The target is a bacterial thioredoxin-like fold domain-containing protein.

Target sequence: MKLIQVLGPGCAKCQALLKNAEEAVKQLGMDAHIEKVSDINMITSFGVMMTPALVVDGELKLQGKVATVDEIKRILAS

Starting minibinder: MESEEEREEAEEKIFEIYQKAGELVLEKGLDEDEIEAFLAEEFKGENPRMREQGRRLIRVFKRMIRLYRRRRRRRN

The predicted pose of the binder on its target:
Amino acid sequence: MKLIQVLGPGCAKCQALLKNAEEAVKQLGMDAHIEKVSDINMITSFGVMMTPALVVDGELKLQGKVATVDEIKRILAS
Amino acid sequence: MESEEEREEAEEKIFEIYQKAGELVLEKGLDEDEIEAFLAEEFKGENPRMREQGRRLIRVFKRMIRLYRRRRRRRN
Repeated sequence: MKLIQVLGPGCAKCQALLKNAEEAVKQLGMDAHIEKVSDINMITSFGVMMTPALVVDGELKLQGKVATVDEIKRILAS
Repeated sequence: MESEEEREEAEEKIFEIYQKAGELVLEKGLDEDEIEAFLAEEFKGENPRMREQGRRLIRVFKRMIRLYRRRRRRRN
């Protein structure tokens, strides 16, 4: 089971990344938990300066952009 | 100082400053010295606990800026 964390405040880009991550997990049929992280202590602990950011199983995979569904699928499949 | 409202207000203020700092670095290209000055000024006049959080943010941003800029300047 993968833990997928979308990091950021409540901005439109952060919501878009969350929706894209949800769609990617659905298309892959993956056993994953997706959660939104808005706590600044958590966000800074991942070394993030650029929101939105995507963290998978504790590893920062991207920041500062809204990844497409296909990009996220590649990240999750690798 | 045990008030939940006071803790929530402090956390909201810190997050607003964090968001501004991130935008300044990434959108306007502020360097380590500039972001340090910005954060120090934002926490100026705050209580000692808030000022300590400001120093923490300064350290975090300076490290992230160094690492982020090194990755960008590899080629091209």

All structures and binding effects described here are predicted by computation; none has been measured.

Round 1 makes p.Leu26Tyr, p.Leu57Thr and p.Met64Ile in the binder. Leu26 rests on target Met49 and Met50, Leu57 grazes target Thr44, and Met64 covers target Gly47, Val48 and Met49. The variant is predicted to bind worse, so the start remains the working design. No reliable pose emerges to show which substitution is responsible.

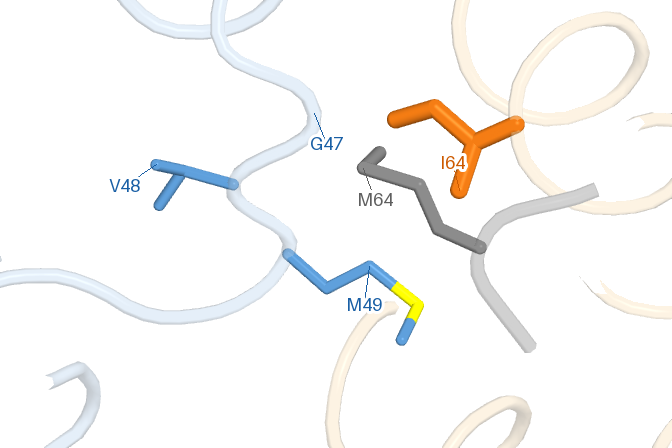
p.Met64Ile beside target Gly47, Val48 and Met49, with the old side chain gray, the new one orange and target residues blue. Each close-up shows one of several predicted models, with close polar atoms joined by dashes; the text counts only contacts that most of the models share.

Round 2 combines p.Phe15Trp, p.Tyr68His and p.Arg74Ala. Phe15 touches target Pro9 and Ile40, Tyr68 touches target Met49, and Arg74 has no lasting contact. The set is predicted to boost binding and is kept. Trp15 additionally reaches target Gly8, Ile43 and Thr51, and binder Glu27 meets target Met50. Neither His68 nor Ala74 holds a contact, so the broader indole ring is a plausible, though unisolated, contributor.

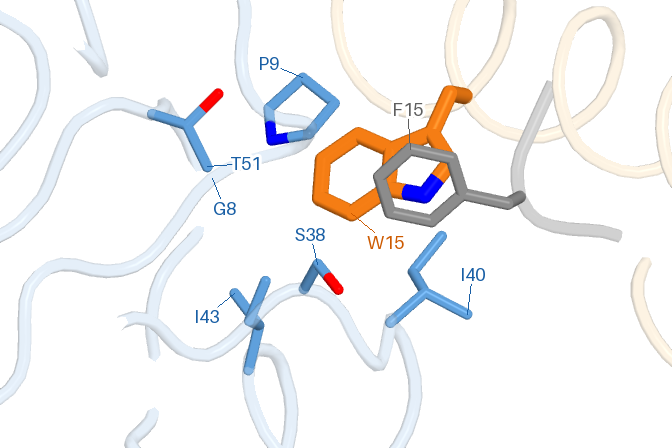
p.Phe15Trp among target Gly8, Pro9, Ile40, Ile43 and Thr51.

Round 3 tries p.Glu27Arg and p.Gln53Met. Glu27 lies against target Met50, while Gln53 brushes target Ile40 and Asn41. The pair is expected to help and carries forward. Arg27 adds a hydrogen bond to the target's Gly64 backbone, and Met53 settles on Ile40, which probably suits a nonpolar neighbor. Binder Arg56 shifts its hydrogen bonding from target Asn41's side chain to its backbone and to Thr44.

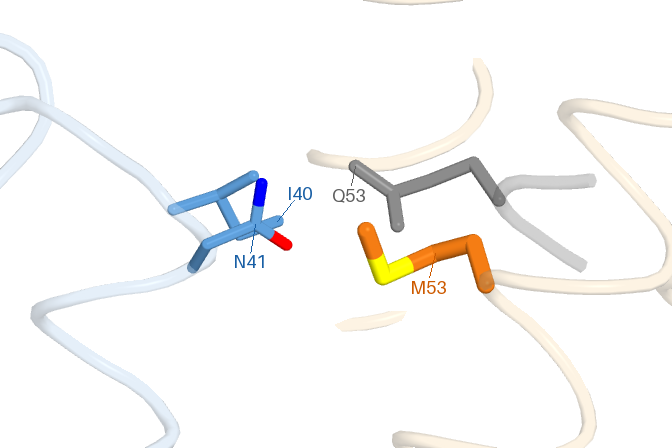
p.Gln53Met beside target Ile40 and Asn41.

Round 4 introduces p.Gly22Ile, p.Leu57Tyr and p.Phe61Ile. Gly22 skims target Met49 and Met50, Leu57 grazes target Thr44, and Phe61 presses on Met49. Predicted binding is far worse, with no dependable pose. Added bulk at binder positions 22 and 57 may crowd the interface.

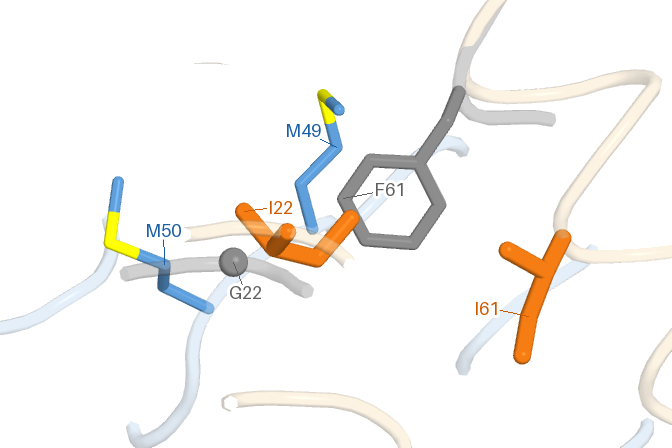
p.Gly22Ile and p.Phe61Ile near target Met49 and Met50.

Round 5 tests p.Leu26Ile, p.Arg56Met and p.Phe61Tyr. Leu26 touches target Met49 and Met50, Arg56 hydrogen-bonds to target Asn41 and Thr44, and Phe61 meets Met49. Together they are expected to hurt badly. Packing at these positions persists, and Tyr61 bonds to the Met49 backbone, but Met56 cannot make arginine's hydrogen bonds. Contacts lost elsewhere with target Gly47 and Val48 suggest a disturbed fit.

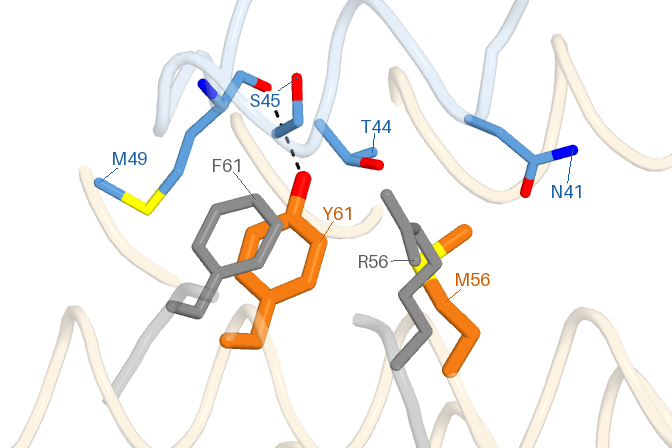
p.Arg56Met and p.Phe61Tyr with target Asn41, Thr44 and Met49.

Round 6 pairs p.Gly22Tyr, at the edge of target Met49 and Met50, with p.Arg56Phe, replacing the hydrogen-bond partner of target Asn41 and Thr44. This is predicted to diminish binding sharply. The binder finds no convincing placement, perhaps because tyrosine cannot fit where glycine sits.

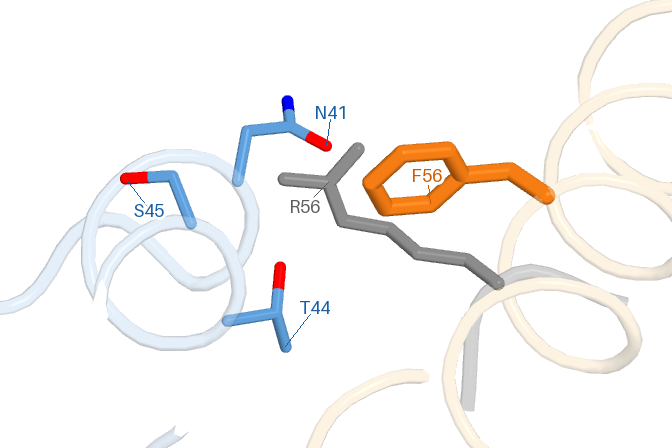
p.Arg56Phe beside target Asn41, Thr44 and Ser45.

Round 7 makes p.Tyr18Phe, p.Gly22Gln and p.Phe61Gln. Tyr18 contacts target Ile40, Ile43, Thr44, Val48 and Met49 and hydrogen-bonds to the Val48 backbone; binder Gly22 and Phe61 both border Met49. The variant is predicted to bind far worse and has no trustworthy pose. Polar glutamines may be poor neighbors for that methionine.

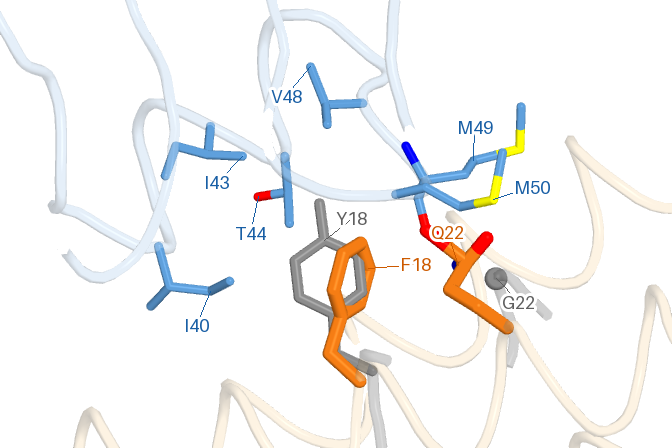
p.Tyr18Phe and p.Gly22Gln near target Ile40, Thr44, Val48, Met49 and Met50.

Round 8 groups p.Tyr18Phe, p.Gln19Asn and p.Arg56Phe. Tyr18 bonds to target Val48, Gln19 only brushes target Met50 and Thr51, and Arg56 bonds to target Asn41 and Thr44. Predicted to bind better, this becomes the working design. Phe18 lies on Thr44, Met49 and Met50, and Phe56 on Asn41. The shorter Asn19 hydrogen-bonds to both backbone and side chain of Thr51, possibly offsetting the bonds given up. Since both phenylalanines are tolerated here, the losses in rounds 6 and 7 more likely stem from their companion substitutions.

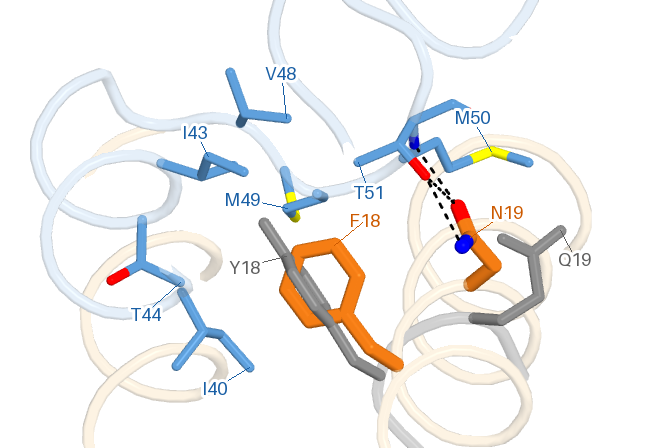
p.Tyr18Phe and p.Gln19Asn with target Thr44, Val48, Met49, Met50 and Thr51.

Round 9 tries p.Phe18Arg and p.Gly22Ile. Phe18 covers target Thr44, Met49 and Met50, and Gly22 skims the same methionines. The pair is expected to hurt severely. No clear pose forms; buried charge, crowding or both could be responsible.

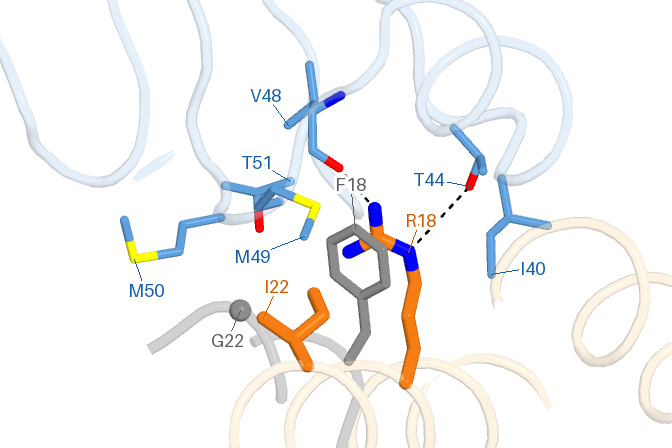
p.Phe18Arg and p.Gly22Ile near target Thr44, Met49 and Met50.

Round 10 combines p.Phe18His, at that same patch, with p.Asp33Arg, at a site in the binder's second helix without steady target contact. Predicted binding is essentially unchanged, and neither is adopted. His18 touches target Met49 and hydrogen-bonds to the Val48 and Met49 backbones, which may compensate for reduced packing.

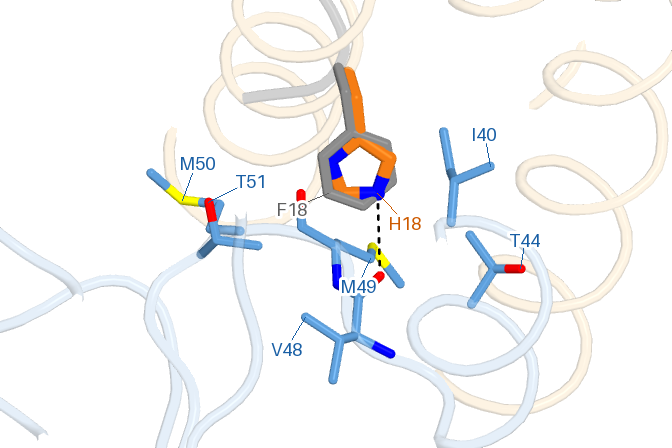
p.Phe18His beside target Thr44, Val48, Met49 and Met50.

Round 11 introduces p.Phe18Asp, p.Arg27Glu and p.Phe61Tyr. Both phenylalanines touch target Met49, and Arg27 lies along target Met50. The set is predicted to diminish binding greatly, leaving no credible pose. A short carboxylate replacing the Phe18 ring plausibly loses packing and is costly to bury.

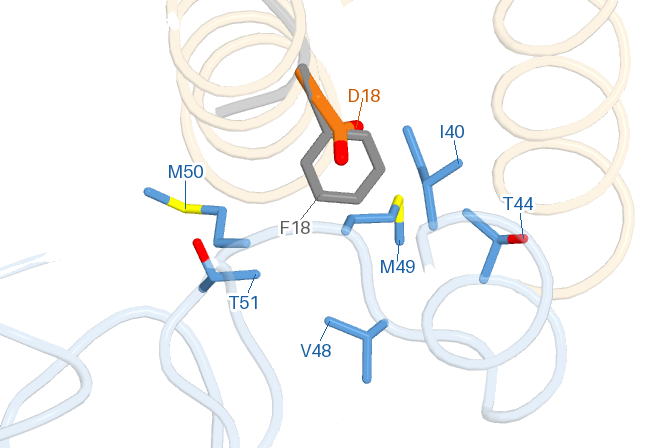
p.Phe18Asp overlaid on the working design's pose, near target Thr44, Met49 and Met50.

Round 12 makes p.Glu23Met and p.Leu57Asp. Glu23 rests on target Met50, while Leu57 scarcely reaches target Ile40. The variant is predicted to bind far worse and cannot be placed reliably. Aspartate may disrupt the binder's own hydrophobic packing.

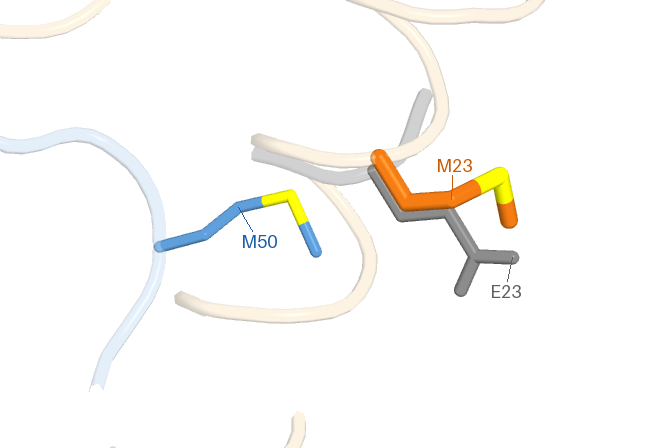
p.Glu23Met beside target Met50.

Round 13 tests p.Leu26Lys and p.Phe61Leu. Both original residues touch target Met49, and Leu26 also meets target Met50. The pair is expected to hurt. The replacements keep those partners, while binder Glu23 loses Met50 and binder Met64 gains target Thr44, so the contacts offer no clear explanation.

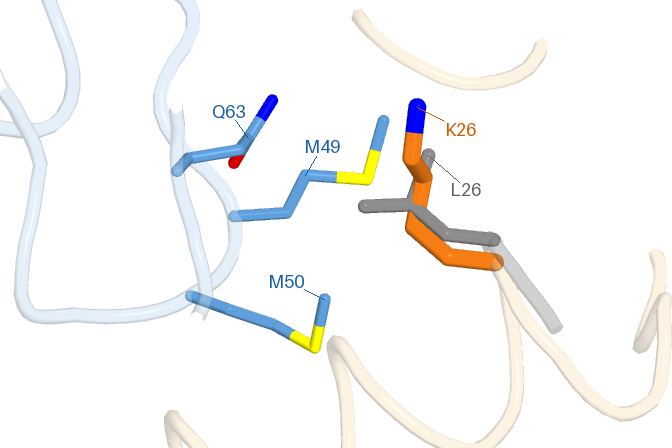
p.Leu26Lys with target Met49, Met50 and Gln63.

Round 14 applies p.Arg27Thr and p.Phe61Val to residues lying on target Met50 and Met49, respectively. These are predicted to diminish binding steeply. Thr27 loses steady contact, Val61 hardly reaches Met49, and binder Met53 leaves target Ile40. Both replacements are probably too short.

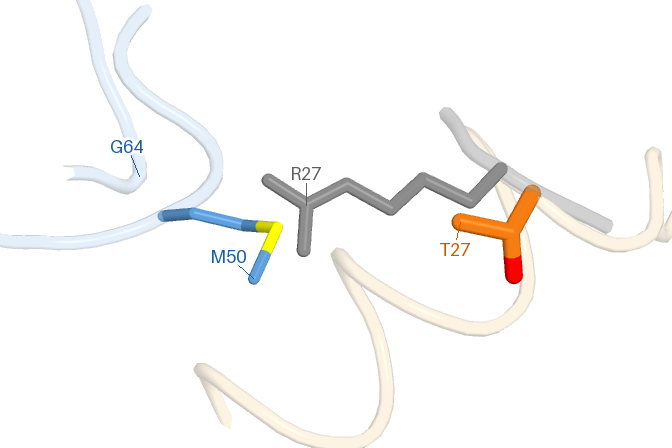
p.Arg27Thr near target Met50 and Gly64.

Round 15 combines p.Phe56Leu, p.Phe61Ser and p.Met64Gln. Phe56 touches target Asn41, Phe61 target Met49, and Met64 the target loop from Gly47 to Met49. The variant is predicted to bind worse. Leu56 and Ser61 make only glancing contact, and Gln64 misses target Val48, suggesting thinner nonpolar cover.

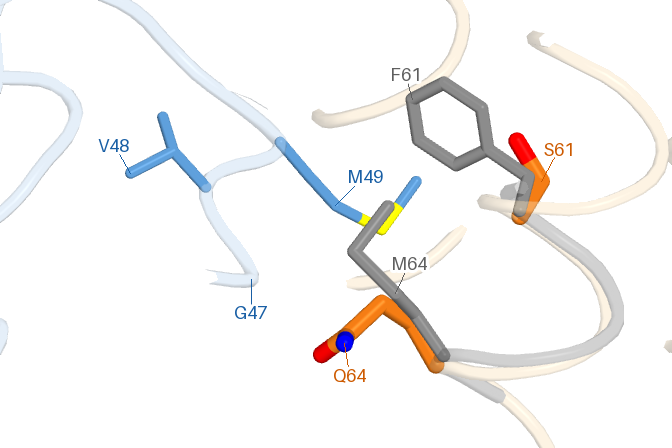
p.Met64Gln and p.Phe61Ser beside target Gly47, Val48 and Met49.

Round 16 tries p.Glu52Arg and p.Ile65Thr in the binder's third helix, where neither original residue steadily touches the target. The pair is expected to help and joins the working design. Arg52 makes no lasting contact and Thr65 only grazes target Met49, but binder Leu26 gains target Gln63 and binder His68 reaches Met49. The benefit may be indirect.

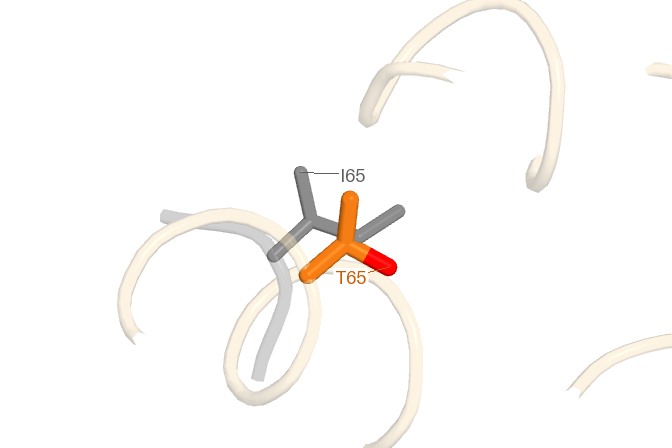
p.Ile65Thr, with no target residue close enough to draw.

Round 17 pairs p.Glu23Asp with p.Phe56Ile. Glu23 contacts target Met50, and Phe56 target Asn41. The result is predicted to bind far worse. Asp23 retains Met50, but Ile56 disengages, and binder Met53 and Met64 lose target Ile40 and Val48, respectively. The third helix may sit less snugly.

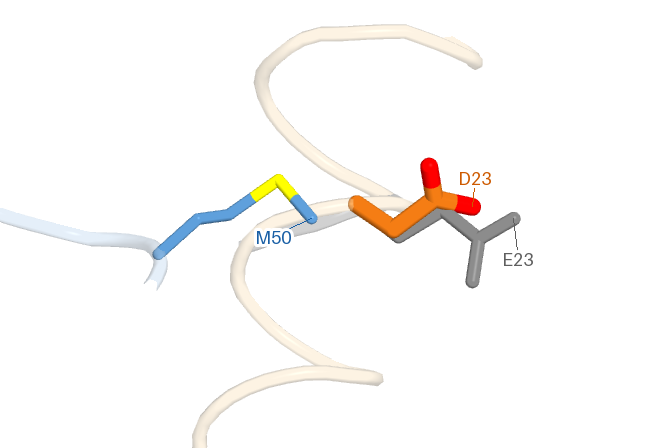
p.Glu23Asp beside target Met50.

Round 18 makes p.Trp15Phe, p.Asn19Tyr and p.Val60Asn. Trp15 spans target Pro9, Ile40, Ile43 and Thr51, Asn19 bonds to that threonine, and Val60 touches target Thr44. The set is expected to hurt greatly. Although Asn60 adds a hydrogen bond to Thr44, Phe15 misses Thr51 and Tyr19 bonds only to its side chain. A looser hold on Thr51 may contribute.

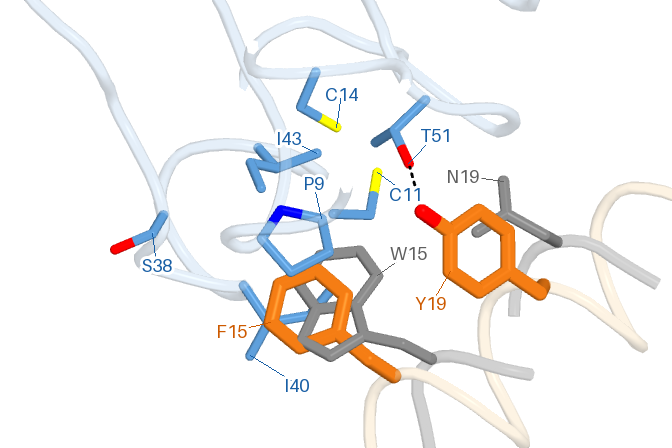
p.Trp15Phe and p.Asn19Tyr among target Pro9, Ile40, Ile43 and Thr51.

The best design is that of round 16, which has a confidently modelled interface and is predicted to bind far better than the start. It carries p.Phe15Trp, p.Tyr18Phe, p.Gln19Asn, p.Glu27Arg, p.Glu52Arg, p.Gln53Met, p.Arg56Phe, p.Ile65Thr, p.Tyr68His and p.Arg74Ala.

Final sequence: MESEEEREEAEEKIWEIFNKAGELVLRKGLDEDEIEAFLAEEFKGENPRMRRMGRFLIRVFKRMTRLHRRRRRARN

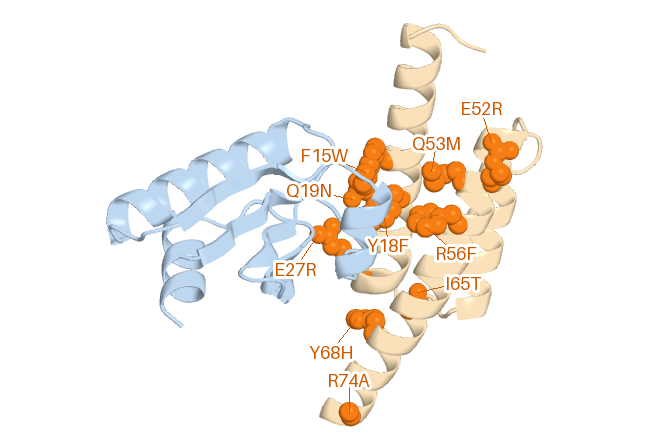
The final complex, with the target pale blue, the binder pale orange and side chains differing from the start as orange spheres.

The predictions favor a binder whose first and third helices surround target Met49 with largely nonpolar side chains: Phe18, Val25, Leu26, Phe61 and Met64. They also favor a broad aromatic at binder position 15 against target Pro9, Ile40 and Ile43, and a short amide at 19 bonding to target Thr51. Long side chains at 23 and 27 suit target Met50, methionine at 53 suits target Ile40, and Phe56 and Val60 cover target Asn41 and Thr44.

The predictions argue against enlarging binder Gly22, placing a charge at 18 (histidine is tolerated), or replacing Leu26, Leu57 or Phe61. Because every round changes several residues, these single-position preferences remain inferences.